Designing a minibinder against a Bacteriovoracales transcriptional regulator

Target sequence: MALMNEIELEKFINTPGADHRSHLNRLKRIQGQLESLINLVEDGKYCINIVHRSKTIRGALRGFESSVMENHLRGCVAKAIQSQDTKLIDEKIDQLCTIIRKD

Starting binder: SNLFKGLSFKEMQLAKLLATVVEYAGKAPLAKRIVKKIKRLVRGEPDLERIADEFLKIVDVIQREAERERRRRGHQ

All structures and binding effects described here came from computation rather than measurement.

1. Leu17Phe with Leu41Asn was predicted to weaken binding. In the binder's first helix, Phe17 kept leucine's contacts with target Leu73, Leu96 and Ile100 and added Met69. In the second helix, Asn41 hydrogen-bonded to target Asp94 but lost Ile93 and a backbone hydrogen bond to Arg101. The binder shifted, breaking its Lys16 salt bridge to target Glu70. Either substitution could have been responsible, and the starting design remained the incumbent.

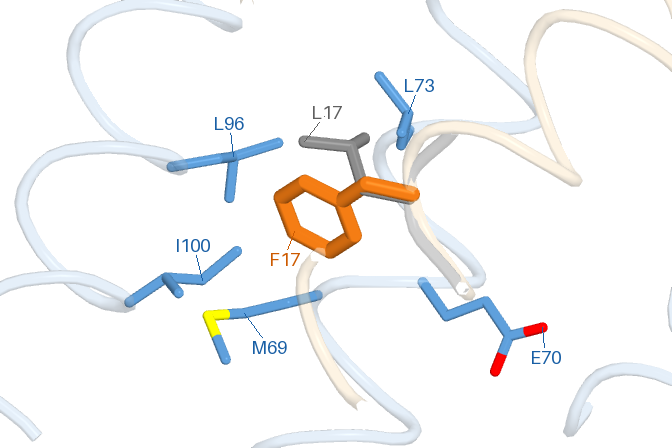
Leu17Phe near target Met69, Leu73, Leu96 and Ile100, with the old binder overlaid on the new pose (old side chain gray, new orange, target residues blue). Throughout, dashed lines are the polar contacts of just the one model drawn; the text follows the consensus of the predictions, so the two can differ.

2. Lys10Arg with Lys37Arg was expected to enhance affinity, and this mutant became the incumbent. Binder Arg10 still met target Ile100 and Asp103 and hydrogen-bonded to the Arg101 backbone. Binder Arg37 gave up target Ile93 but formed a salt bridge to Asp90 alongside the existing one to Asp94. Arginine's broad charged group may have spanned these aspartates better, although neither substitution was tested alone.

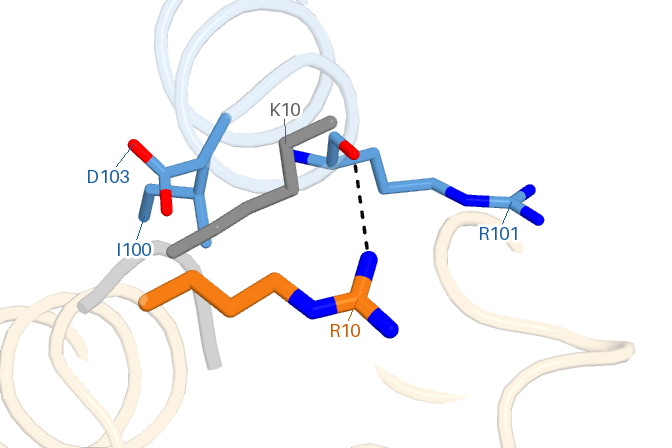
Lys10Arg beside target Ile100, Arg101 and Asp103.

3. Arg37Phe was predicted to bind far worse. No reliable complex emerged, so its contacts could not be read. Phenylalanine could not replace the salt bridges to target Asp90 and Asp94, suggesting that this acidic patch needed a positive partner.

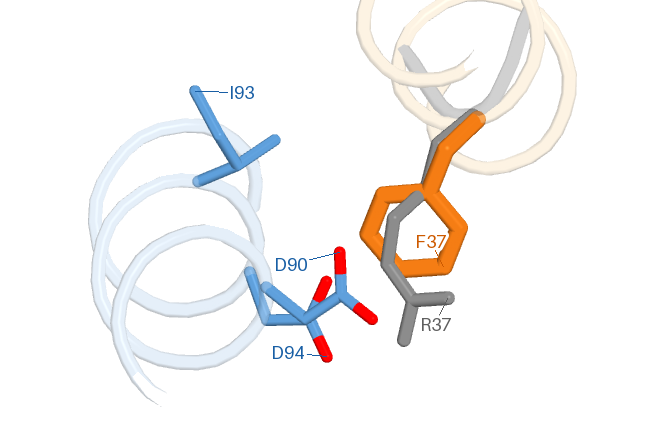
Arg37Phe overlaid on the earlier pose, near target Asp90, Ile93 and Asp94.

4. With Tyr24Lys, computed binding went up, giving a new incumbent. Like the tyrosine, Lys24 in the first helix lay against target Ala78, Ile81 and Gln82. Binder Ile34 gained target Ile81, while binder Val42 drew away from Arg101. A slimmer, flexible side chain may have let the helices settle better, but the contacts offered no clear explanation.

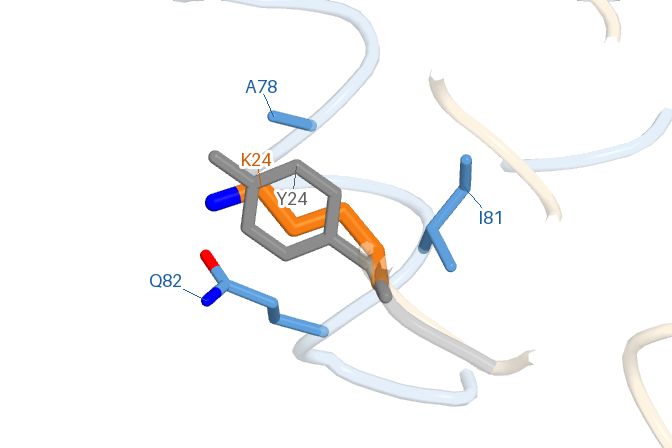
Tyr24Lys beside target Ala78, Ile81 and Gln82, with the old binder overlaid on the new pose.

5. Leu3Lys with Lys16Thr was expected to hurt binding. Binder position 3, in a loop, only grazed the target with either residue. Binder Thr16 met target Glu70, Leu73 and Arg74, but lacked lysine's salt bridge to Glu70, hydrogen bond to Ser66 and contact with Phe12. The pose shifted. Losing these polar links was the likelier cause, though it was not isolated.

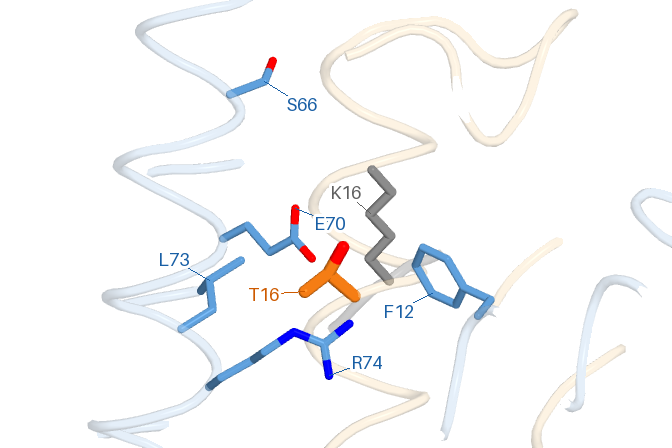
Lys16Thr among target Phe12, Ser66, Glu70, Leu73 and Arg74.

6. Ala19Leu with Leu41Met left predicted binding about the same, and the incumbent stayed. Binder Leu19 extended beyond target Phe12 to Met4 and Leu9. Binder Met41 lost target Ile93 but kept Asp94, Cys97 and the backbone hydrogen bond to Arg101. Both hydrophobic replacements may have been tolerated, or their effects may have cancelled.

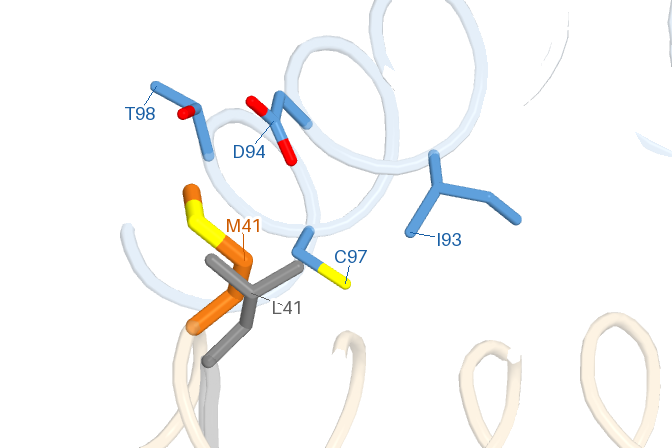
Leu41Met beside target Ile93, Asp94, Cys97 and Thr98.

7. Glu23Ile made little difference to computed binding and was not kept. Either residue at this first-helix position rested against target Ile13. The hydrophobic pairing looked more suitable, but the binder's Leu17 lost target Ile93 and its Leu30 lost Gln84 and Ile89, perhaps offsetting any benefit.

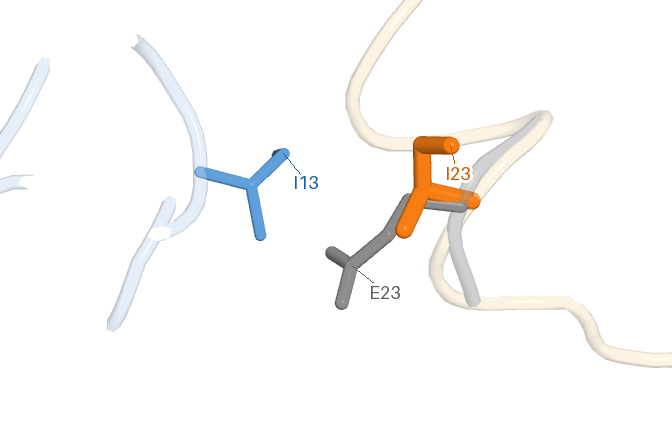
Glu23Ile next to target Ile13.

8. Ala25Ser was predicted to bind worse. Both residues merely brushed target Ile81, so the contacts did not explain the result. Serine favors helices less than alanine does and may have unsettled the binder's first helix.

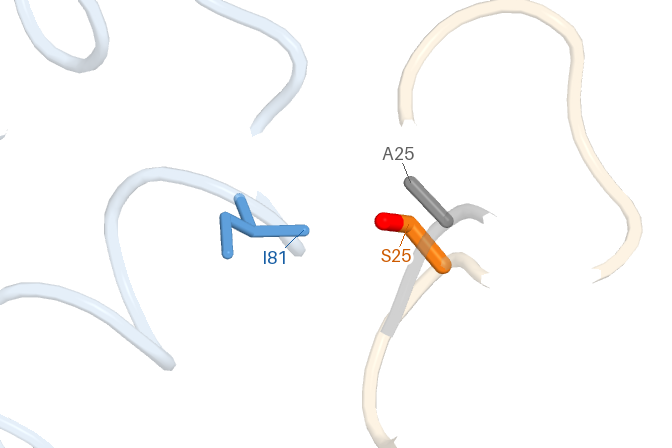
Ala25Ser near target Ile81.

9. Computed binding went down with Arg10Tyr. Binder Tyr10 retained target Ile100 but lost Asp103 and the hydrogen bond to the Arg101 backbone, and the binder moved. Lysine and arginine had both made those contacts, suggesting that the target's acidic C-terminal end suited a long, positive hydrogen-bond donor.

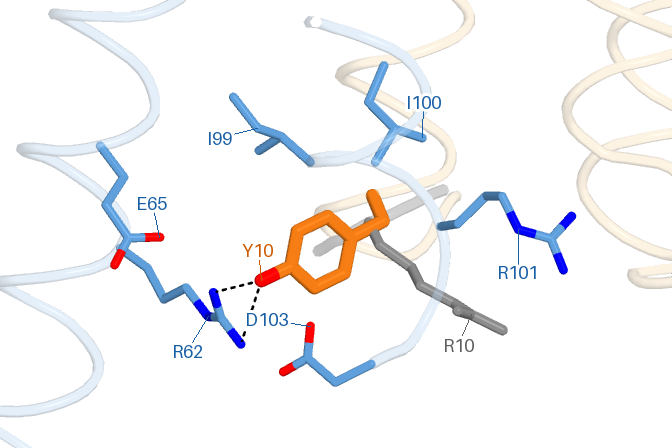
Arg10Tyr near target Arg62, Glu65, Ile100, Arg101 and Asp103.

10. Thr20Val was expected to leave affinity essentially unchanged, so the incumbent stood. Binder Thr20 had only skimmed target Phe12, Leu73 and Ile81, whereas valine rested against Ala78. The side chains are similar in shape, and the hydroxyl apparently contributed little.

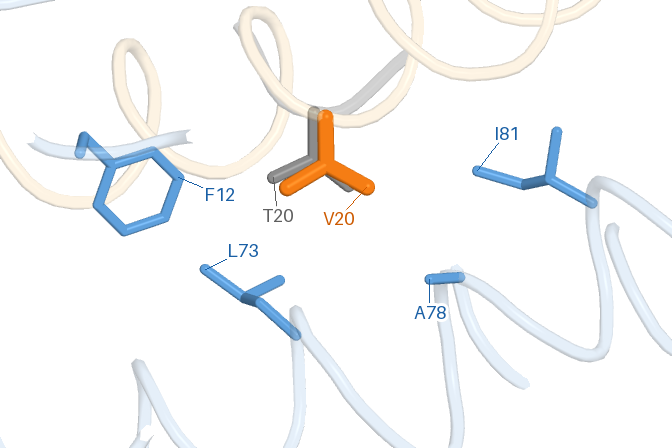
Thr20Val among target Phe12, Leu73, Ala78 and Ile81.

11. Gln13Val with Val61Trp was expected to reduce affinity. Binder Val13 kept target Ile100 and added Met69, while Trp61 brought a previously unengaged third-helix position against target Glu6. However, the binder's Lys16 lost its hydrogen bond to target Ser66, and its Leu17 lost Ile93. The new contacts may have come at the expense of established ones, through either substitution.

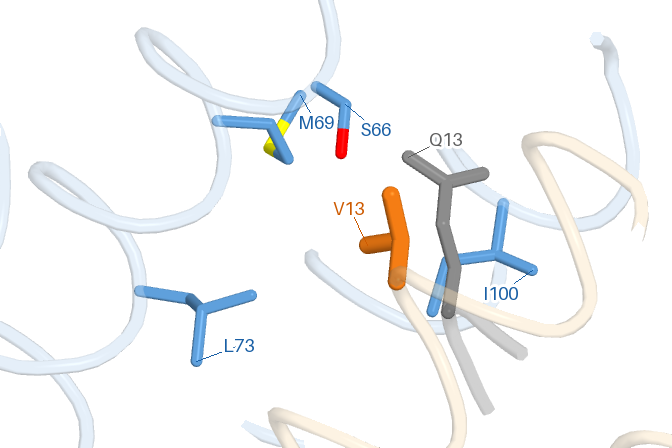
Gln13Val near target Ser66, Met69, Leu73 and Ile100.

12. Ile38Val had no appreciable effect on predicted binding and was set aside. The shorter side chain in the second helix kept target Cys97 but no longer reached Ile93. That contact seemed dispensable, perhaps because other binder residues also covered Ile93.

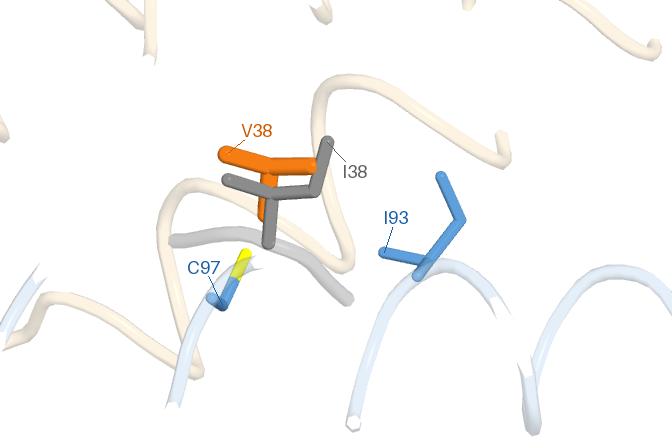
Ile38Val beside target Ile93 and Cys97.

13. Phe9Ile with Ala19Ser was predicted to weaken binding greatly. Binder Phe9 had lain against target Arg62, an arrangement that can pair an aromatic ring with a positive charge, whereas Ile9 only grazed Ser66. Binder Ser19 still met target Phe12, placing a polar group by a hydrophobic ring. Binder Lys16 also lost its bond to target Ser66. Both substitutions could have contributed.

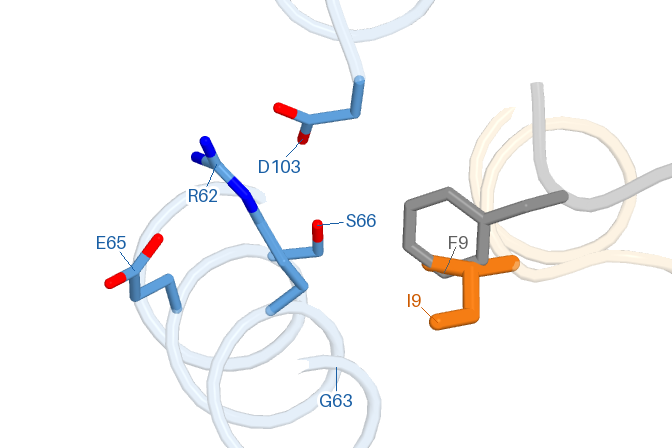
Phe9Ile near target Arg62, Glu65, Ser66 and Asp103.

14. For Phe55Met with Ile58Val, computed binding went down. Neither third-helix position had held a steady target contact, and Val58 only brushed target Leu9. Binder Glu23 gained a salt bridge to target Arg74, while the binder's Leu17 lost Ile93 and its Leu30 lost Gln84. The effect was probably indirect, perhaps through altered packing within the binder.

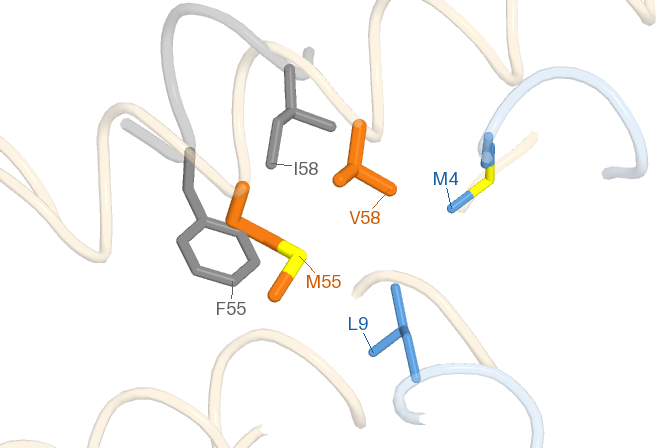
Phe55Met and Ile58Val, with target Met4 and Leu9.

15. Val21Tyr was predicted to bind much worse. Binder Val21 had scarcely reached target Ile81, whereas tyrosine pressed against Val77, Ile81 and Ile93 and hydrogen-bonded to the Ile93 backbone. Meanwhile the binder's Leu17 lost target Ile93 and its Leu30 lost Gln84 and Ile89. The large ring may have crowded this hydrophobic patch despite making contacts of its own.

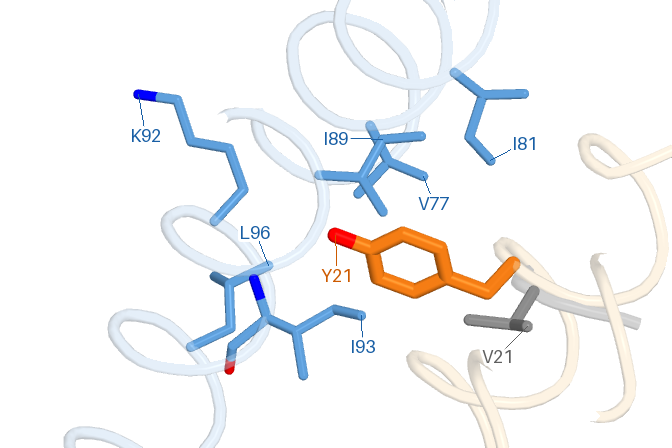
Val21Tyr among target Val77, Ile81, Ile89, Ile93 and Leu96.

16. Lys24Phe with Val42Glu was expected to reduce affinity sharply, and the bound arrangement was too uncertain to interpret. Binder Lys24 had met target Ala78, Ile81 and Gln82, while binder Val42 had lain at the fringe of target Arg101. Tyrosine at position 24 had earlier given a plausible complex, so an aromatic ring alone seemed an incomplete explanation. Glutamate may have disturbed the end of the second helix.

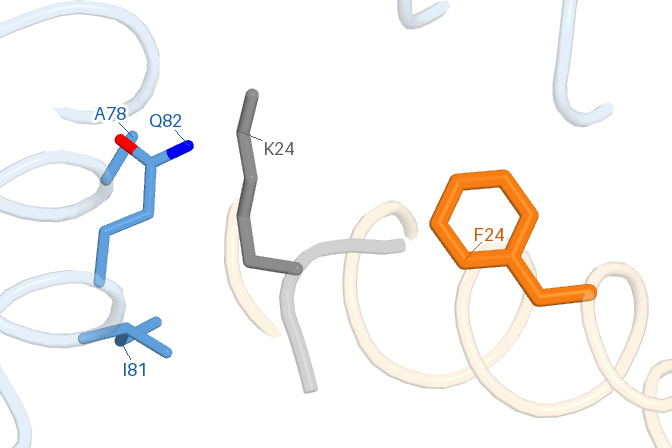
Lys24Phe overlaid on the earlier pose, near target Ala78, Ile81 and Gln82.

17. Arg33Ile with Val42Glu was also predicted to bind far worse, with no dependable placement on the target. Binder Arg33 had touched target Thr86 and formed a salt bridge to Asp90, which isoleucine could not supply. Sharing Val42Glu with the previous mutant cast suspicion on that substitution, but it was never tested alone.

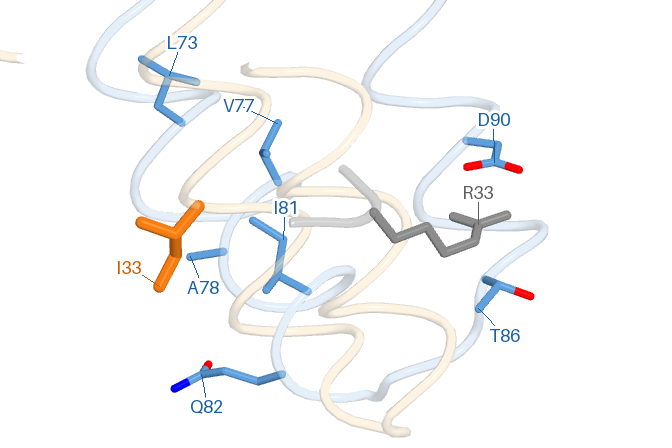
Arg33Ile overlaid on the earlier pose, with target Ile81, Gln82, Thr86 and Asp90.

The best design was the fourth mutant, carrying Lys10Arg, Tyr24Lys and Lys37Arg. It was predicted to bind far better than the starting design, with a confidently modelled interface.

Final binder: SNLFKGLSFREMQLAKLLATVVEKAGKAPLAKRIVKRIKRLVRGEPDLERIADEFLKIVDVIQREAERERRRRGHQ

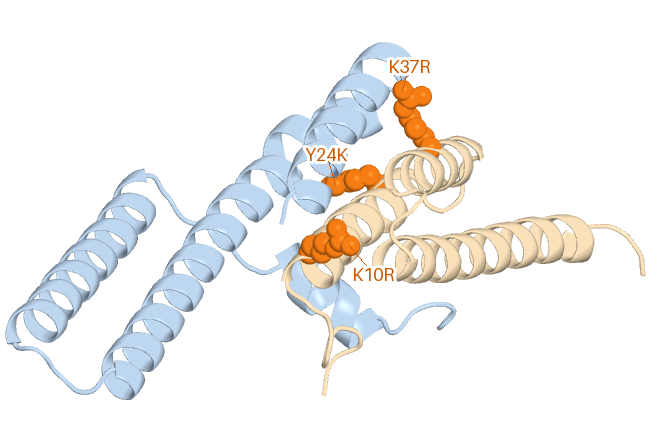
The final complex, with the target pale blue, the binder pale orange and the side chains that differ from the start as orange spheres.

The predictions favored a hydrophobic center bordered by long, positive side chains. Binder Leu14, Leu17, Leu30, Ile34, Ile38 and Leu41 covered target Leu73, Ile81, Ile89, Ile93, Leu96, Cys97 and Ile100. Around them, the favored binder residues were Arg33 and Arg37 facing target Asp90 and Asp94, Lys16 facing Ser66 and Glu70, and Arg10 facing Asp103 and the Arg101 backbone. Lysine was preferred to tyrosine at binder position 24, and the best design retained Phe9 against target Arg62 and Glu45 paired with target Arg101. Binder positions 20, 23 and 38 tolerated the aliphatic replacements tried, without gain.

The predictions argued against aromatic residues at binder positions 10, 21 and 37, and against serine at 25. Paired substitutions gave less certain warnings against removing the charges at 16 and 33, losing the ring at 9, introducing glutamate at 42 or altering the third helix. Adding contacts was not enough to improve computed binding when established ones were lost.